# Fitting an antibody to the strands and loop of a NUDIX hydrolase

How does an antibody grip a surface that mixes greasy and polar groups? This site on a NUDIX hydrolase from Comamonadaceae presents tyrosine, methionine and histidine on strands, beside a proline-rich loop. A binder has to cover the nonpolar parts without leaving polar atoms buried and unpaired.

Target sequence: MEPQQEAPDEEPEPIEEYVPGTANGRNYMTRLCHFPDGPWYIDVIHIESLPPLHDSDRTWLTRAEAVQAADKLVADLAH

Starting antibody Fv: VH: QVQLQESGPGLVKPSETLSLTCTVSGFDIGKYIIHWVRQAPGKGLEWLGVIFPGGYTWYNTPFTSRLTISVDTSKNQFSLKLSSVTAADTAVYYCARENDPGLAHWGQGTLVTVSS VL: EIVLTQSPDFQSVTPKEKVTITCRASQSDSDFVHWYQQKPDQSPKLLIKHASTLVSGIPSRFSGSGSGTDFTLTINSLEAEDAATYYCQQSYFTPLTFGQGTKLEIK

In silico complex, binder last:
Amino acid sequence: MEPQQEAPDEEPEPIEEYVPGTANGRNYMTRLCHFPDGPWYIDVIHIESLPPLHDSDRTWLTRAEAVQAADKLVADLAH
Amino acid sequence: QVQLQESGPGLVKPSETLSLTCTVSGFDIGKYIIHWVRQAPGKGLEWLGVIFPGGYTWYNTPFTSRLTISVDTSKNQFSLKLSSVTAADTAVYYCARENDPGLAHWGQGTLVTVSS
Amino acid sequence: EIVLTQSPDFQSVTPKEKVTITCRASQSDSDFVHWYQQKPDQSPKLLIKHASTLVSGIPSRFSGSGSGTDFTLTINSLEAEDAATYYCQQSYFTPLTFGQGTKLEIK
């Protein structure tokens, strides 16, 4: 897992939640984040028996879009 | 201050189920990943499984049929049950909180001896 | 599953000497290797995370290096309190796996 999620003391903390899923037979856990007024982003996707995925550069307007993006990222993995 | 503390029966008979609790304080039990690790006397460390926020679990393959890891947020407790134990399950059992990569916070461990 | 093989299994060391412990991974783990110290009757203590990052509060005589499959823990100028068993551990793939351990004793 990547260690770089701490913000400076004066910045607001992101709101985090873990969202489970399964895609193409792979179980995964997405750490999904957003700031209260900000868009949603994927911090990390833990994938059982595969390396985790990180995608902190992309954002989505809604939670549902971010969840769908995580599912697609796992589904598109080659083996 | 982050603290984890395991507790359990000490002695378990073969074929029975061992049951352990990990009581936590100093952090929100619902927001962190918890691992269970054990260490047979004089041996190395063996990862048993993990529980994610929301209660979802992954288990090391040899244990999938016998191991249950769970959480009770109202009691600030994680639990481990291992069924059908044998002498090979004699070990010190640890719960540990993941903090970035690596297990930075460990309980003190609790010894479980499987003996007739 | 990534198998981690440590070397040596045991080493008896004079205080003030430099100690090097190696950890070889059976396949690349993108430097998600961590080092722990365990003293008798105690839980493991995290020393180094992500191959080379010293954990806050750990003495600077401890350092980690390496990448790919070959990782090293170094203790510069060993102290008596450093007598312990040391483990490497990878967190790149589940299941998480540990090296078999390296026991250091003081001469």
């Amino acid at each position: 897992m990547e260690p770089q999620q701490e913000a400076p003391d004066e910045e607001p903390e992101p709101i985090e939640e873990y969202v489970p899923g399964t895609a193409n037979g792979r179980n995964y856990m997405t750490r999904l984040c957003h700031f209260p007024d900000g868009p949603w982003y994927i911090d990390v996707i833990h994938i059982e028996s595969l390396p985790p995925l990180h995608d902190s550069d992309r954002t989505w307007l809604t939670r549902a879009e971010a969840v769908q993006a995580a599912d697609k990222l796992v589904a598109d993995l080659a083996h | 201050q982050v603290q984890l503390q395991e507790s359990g029966p000490g002695l378990v008979k073969p074929s029975e189920t061992l049951s352990l609790t990990c009581t936590v304080s100093g952090f929100d039990i619902g927001k962190y990943i918890i691992h269970w690790v054990r260490q047979a006397p004089g041996k190395g460390l063996e990862w048993l499984g993990v529980i994610f926020p929301g209660g979802y679990t992954w288990y090391n393959t040899p244990f999938t049929s016998r191991l249950t890891i769970s959480v009770d947020t109202s009691k600030n407790q994680f639990s481990l049950k291992l069924s059908s134990v044998t002498a090979a399950d004699t070990a010190v059992y640890y719960c540990a909180r993941e903090n970035d990569p690596g297990l930075a916070h460990w309980g003190q461990g609790t010894l479980v001896t499987v003996s007739s | 599953e990534i198998v981690l093989t440590q070397s040596p299994d045991f080493q008896s060391v004079t205080p003030k000497e430099k100690v090097t412990i190696t950890c070889r991974a059976s396949q690349s783990d993108s430097d998600f290797v961590h080092w722990y110290q365990q003293k008798p009757d105690q839980s493991p203590k995290l020393l180094i995370k992500h191959a080379s990052t010293l954990v806050s509060g750990i003495p600077s005589r401890f350092s980690g290096s390496g990448s790919g499959t070959d990782f090293t823990l170094t203790i510069n100028s060993l102290e008596a309190e450093d007598a312990a068993t040391y483990y490497c551990q990878q967190s790149y793939f589940t299941p998480l796996t540990f090296g078999q351990g390296t026991k250091l004793e003081i001469k």

All structures here, and all verdicts on whether a mutation strengthens, weakens or maintains binding, are computed rather than measured. Antibody residues carry H: or L: for the heavy or light chain, each numbered sequentially. Residues without a prefix, such as histidine H46, belong to the target.

## CDR-H2, CDR-L3 and their neighbors

What happens when H:I33L + H:Y56F + L:Y92M alters CDR-H1, CDR-H2 and CDR-L3 together? The mutant ranks far lower than the starting design. Originally, H:I33 rests against Y18, H:Y56 against P20 and M29, and L:Y92 against P51. The replacements are all hydrophobic, but they move a branch, remove a hydroxyl and exchange a ring for a flexible chain. The mutant cannot be placed reliably on the target, and no single mutation can be blamed.

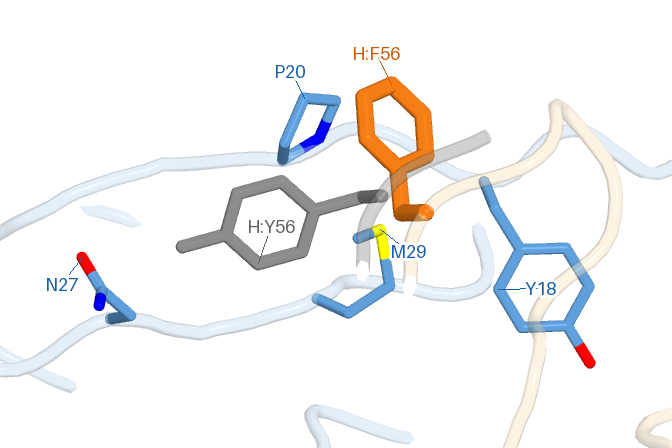
H:Y56F is shown with target Y18, P20, N27 and M29, with the old side chain gray, the new one orange and the target's residues blue. The close-ups each come from a single predicted structure, whose polar contacts are dashed; the text follows the consensus of the predictions, so the two can differ.

Does it matter if L:D29V removes a negative charge from CDR-L1? Predicted binding is about the same. Neither aspartate nor valine keeps in contact with the target, which may explain the indifference. L:Y92 picks up a contact with P52, but the starting design stays in place.

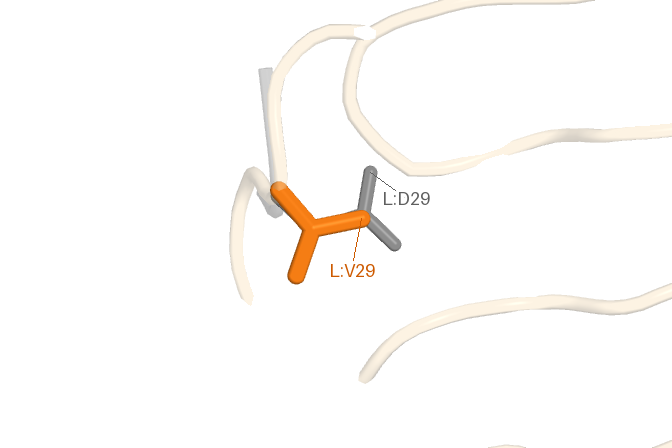
L:D29V is shown, with no target residue near enough to draw.

What about H:I34V, which trims a methyl group in CDR-H1? This mutant ranks roughly level with the start and is not kept. Neither side chain engages the target steadily, and although neighboring H:I33 now reaches H46, that contact brings no evident benefit.

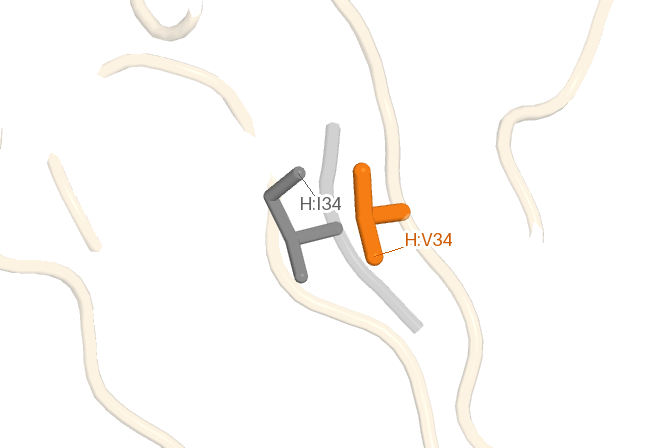
H:I34V is shown without target residues, as none lies close enough.

How does the design respond to H:W58F + L:F93I + L:L96R, in CDR-H2 and CDR-L3? It is predicted to bind much worse. In the start, the broad indole of H:W58 spans Y28, M29, H46, I47 and E48, while L:F93 lies on L50 and P51, and L:L96 has no lasting contact. The mutant yields no trustworthy complex. A smaller ring or a new positive charge could be costly, but these effects cannot be separated.

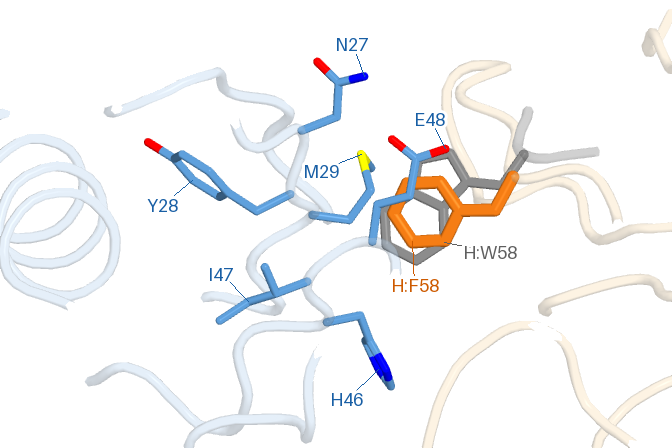
H:W58F is shown with target N27, Y28, M29, H46, I47 and E48.

What does H:P53Y do on its own in CDR-H2? It is computed to be strongly unfavorable. The proline sits against Y18, whereas the tyrosine mutant has no dependable bound arrangement. Proline is compact and restrains the backbone, so a bulky replacement may crowd Y18 or change the loop's shape.

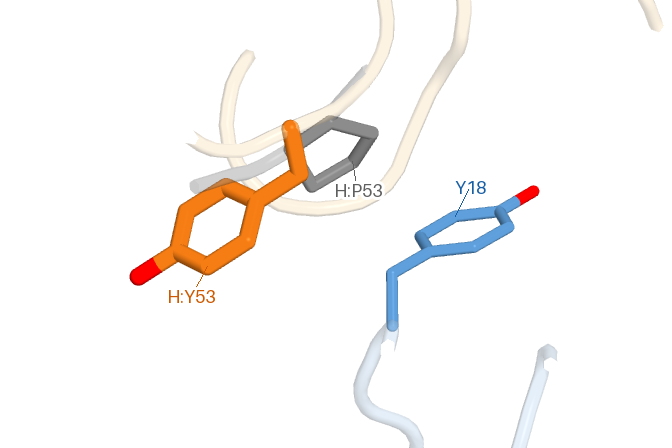
H:P53Y is shown beside target Y18.

And H:K31S + H:D100S + L:Y92W, which removes charges from CDR-H1 and CDR-H3 and enlarges a CDR-L3 ring? The combination is expected to reduce affinity sharply. Beforehand, H:K31 only grazes Y18, H:D100 has no steady partner on the target, and L:Y92 leans on P51. Tryptophan may be too large there, but the mutant's placement is too uncertain for contacts to explain the loss.

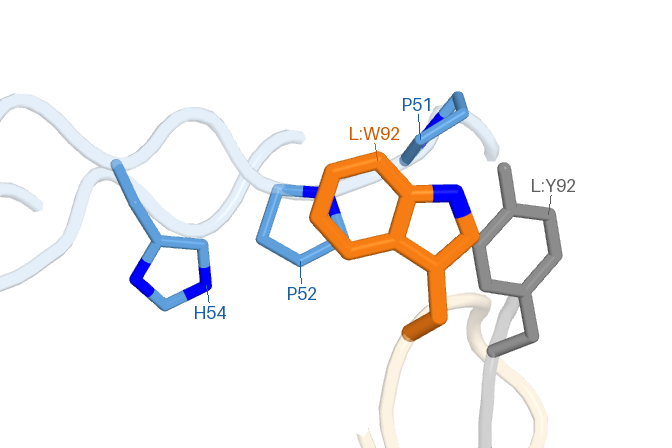
L:Y92W is shown with target P51, P52 and H54.

## The light chain and the target's loop

How does the CDR-L3 mutation L:F93I fare alone? It is predicted to improve binding greatly, and this mutant becomes the best design so far. Phenylalanine touches L50 and P51. Isoleucine keeps those contacts and adds S49, while L:Y92 extends to P52. A branched aliphatic side chain may follow this stretch of loop more closely than a flat ring can.

The same mutation belongs to the unfavorable set with H:W58F + L:L96R. That loss therefore probably comes from its companions or from the combination.

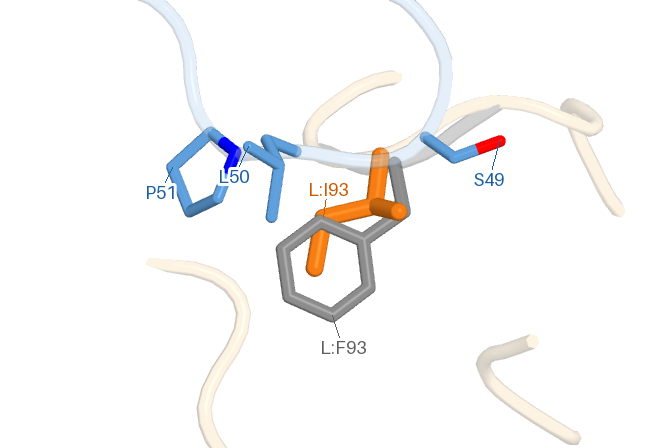
L:F93I is shown with target S49, L50 and P51.

With L:I93 in place, what comes of H:G30N + L:D29V + L:F32Y, in CDR-H1 and CDR-L1? The mutant ranks higher, and all three mutations are carried forward. L:F32 has no steady contact, but L:Y32 settles against P52 and forms a hydrogen bond with H54. Tyrosine suits such a spot, offering a ring to proline and a hydroxyl to histidine. The other two positions stay out of regular contact, and L:D29V alone changes little in the starting design. The tyrosine is thus a plausible contributor, though no mutant isolates it.

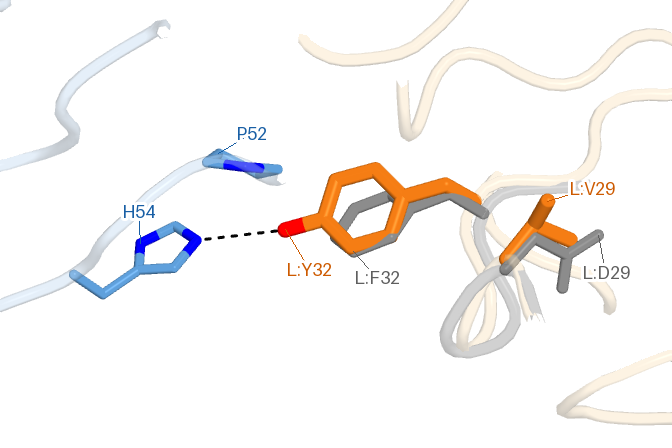
L:F32Y and L:D29V are shown with target P52 and H54.

What is the effect of L:Y92M, exchanging a CDR-L3 ring for a thioether chain? It is predicted to impair binding relative to the best design so far, so tyrosine stays. The tyrosine covers P51 and P52, while methionine reaches only P51. Aromatic faces often pair well with proline rings, and a narrow, flexible chain probably covers these consecutive prolines less well.

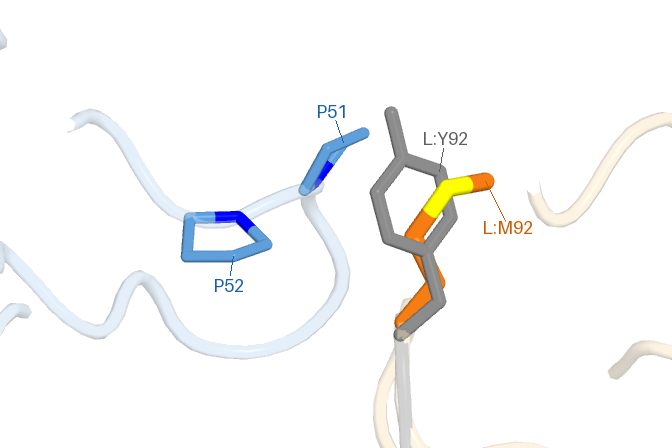
L:Y92M is shown with target P51 and P52.

## The heavy chain and the target's strands

Where does H:P53F + H:Y56M + L:Y92V, in CDR-H2 and CDR-L3, rank? Far lower than the best design so far. It replaces the proline against Y18, the tyrosine against P20 and M29, and the tyrosine against P51 and P52. No credible complex emerges to show new contacts. The result agrees with the single mutations at H:P53 and L:Y92, but says little about H:Y56M itself.

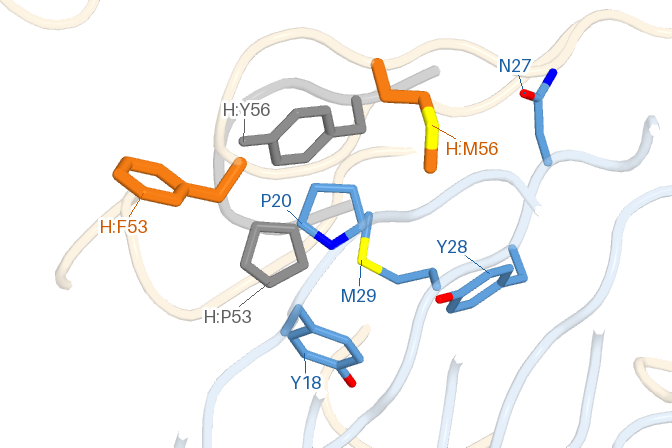
H:Y56M and H:P53F are shown with target Y18, P20, N27, Y28 and M29.

What if H:F52G removes a CDR-H2 side chain entirely? Expected affinity hardly changes, and the design keeps its phenylalanine. That ring contacts Y18, M29 and H46, whereas glycine only brushes M29, and H:Y56 loses M29 too. However, CDR-H1 makes new contacts: H:K31 meets E17 and forms a backbone-to-backbone hydrogen bond with Y18, and H:Y32 meets E16. These may offset the missing ring, so an unchanged rank can conceal a rearranged interface.

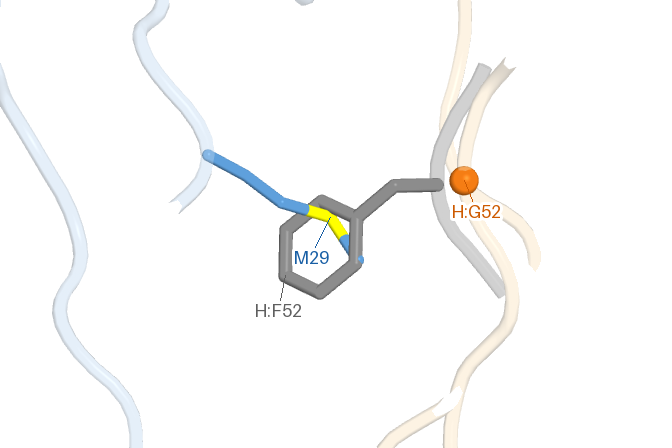
H:F52G is shown with target M29, with the old binder laid onto the new pose.

What follows when H:P101F puts an aromatic ring into CDR-H3? The mutation is expected to enhance affinity, and it joins the best design so far. Proline makes no sustained contact, but phenylalanine reaches V44 and H46 on the strands and P52 in the loop. A salt bridge between H:D100 and target R31 is lost, so the added packing apparently outweighs it. Unlike H:P53, this proline has no steady contact of its own to give up.

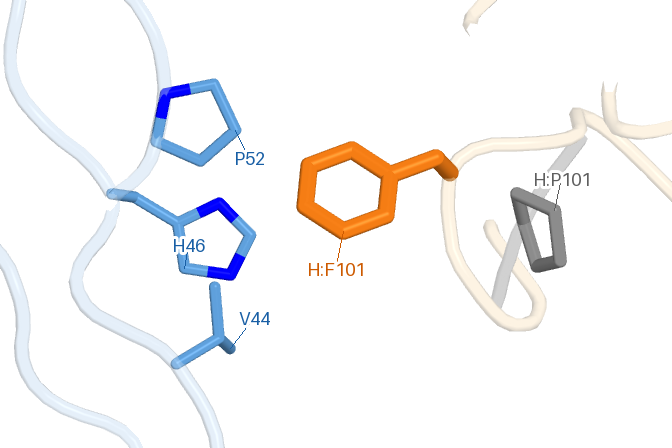
H:P101F is shown with target V44, H46 and P52.

## Where strand meets loop

How does H:F52T + H:W58N + L:T94V, making CDR-H2 more polar and CDR-L3 less so, turn out? It is computed to be highly unfavorable. The mutations remove the rings lying over M29 and H46, along with the threonine that hydrogen-bonds to the backbone of S49. Valine resembles threonine in shape but has no hydroxyl. Any of these losses could matter, and with no reliable model of the bound mutant their shares remain unknown.

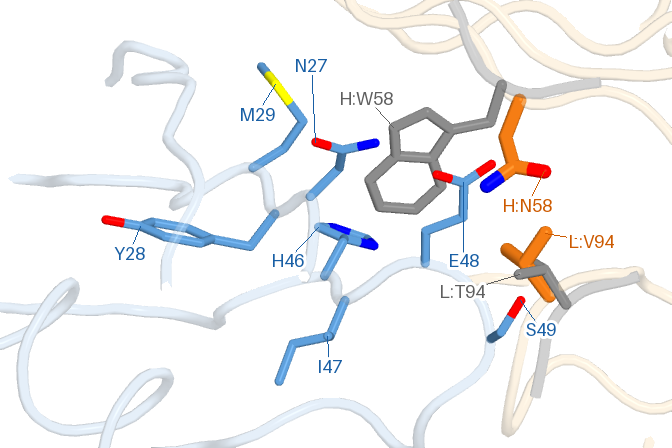
H:W58N and L:T94V are shown with target N27 to M29 and H46 to S49, with the mutant laid onto the earlier design's pose.

And H:W58F + H:N99D + L:T94Y, across CDR-H2, CDR-H3 and CDR-L3? This mutant is predicted to bind far worse. H:F58 retains I47 and E48 and adds N27, but loses the tryptophan's contacts with Y28, M29 and H46. L:Y94 hydrogen-bonds to H46 in place of threonine's bond to the S49 backbone, and L:I93 loses L50. Neither H:N99 nor H:D99 holds a target contact. Thinner coverage of the strands and a disturbed fit along the loop are both plausible causes.

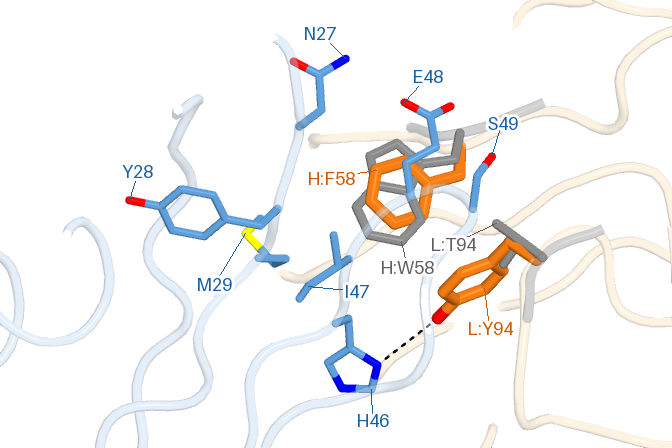
H:W58F and L:T94Y are shown with target N27 to M29 and H46 to S49.

What does H:F52V, a small branched side chain in CDR-H2, do? It is predicted to impair binding severely and is not kept. Valine holds on to M29 but loses Y18 and H46. Losing the ring cannot be the whole explanation, because glycine is tolerated here. The valine mutant shows none of the glycine mutant's new CDR-H1 contacts, perhaps because its branch hinders that rearrangement. It also carries H:F101, so the comparison is imperfect.

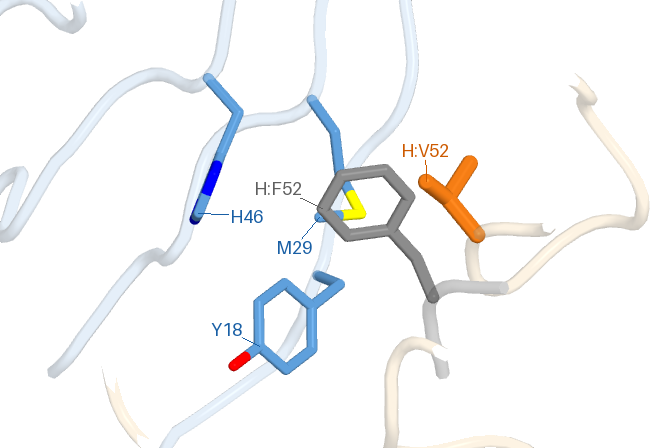
H:F52V is shown with target Y18, M29 and H46.

## The whole interface

The best design overall carries H:G30N + H:P101F + L:D29V + L:F32Y + L:F93I. It ranks far higher than the start, and its interface is modelled with confidence.

Final antibody Fv: VH: QVQLQESGPGLVKPSETLSLTCTVSGFDINKYIIHWVRQAPGKGLEWLGVIFPGGYTWYNTPFTSRLTISVDTSKNQFSLKLSSVTAADTAVYYCARENDFGLAHWGQGTLVTVSS VL: EIVLTQSPDFQSVTPKEKVTITCRASQSVSDYVHWYQQKPDQSPKLLIKHASTLVSGIPSRFSGSGSGTDFTLTINSLEAEDAATYYCQQSYITPLTFGQGTKLEIK

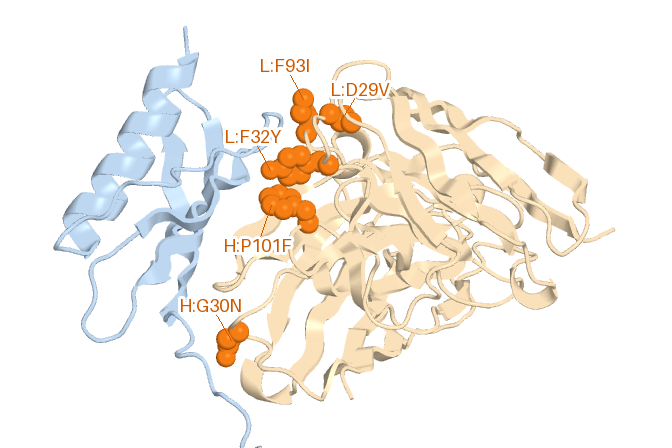
The final complex is shown with the target pale blue, the binder pale orange and the side chains that differ from the start as orange spheres.

What does this target want from a binder? Over the strands, the predictions favor broad aromatic coverage: H:W58 and H:F52 around M29 and H46, H:Y56 on P20 and M29, and H:F101 bridging V44 and H46 to P52. Compact H:P53 and hydrophobic H:I33 sit against Y18. Support for H:I33, H:Y56 and H:W58 is less direct, since they change only in combinations.

Along the loop, the predictions favor branched, aliphatic L:I93 against S49 to P51 and the ring of L:Y92 across P51 and P52. Hydroxyl-bearing L:T94 and L:Y32 supply hydrogen bonds to the S49 backbone and H54, respectively. The predictions argue against a bulky ring in place of H:P53, valine in place of H:F52, methionine in place of L:Y92 and, more tentatively, a smaller side chain in place of H:W58.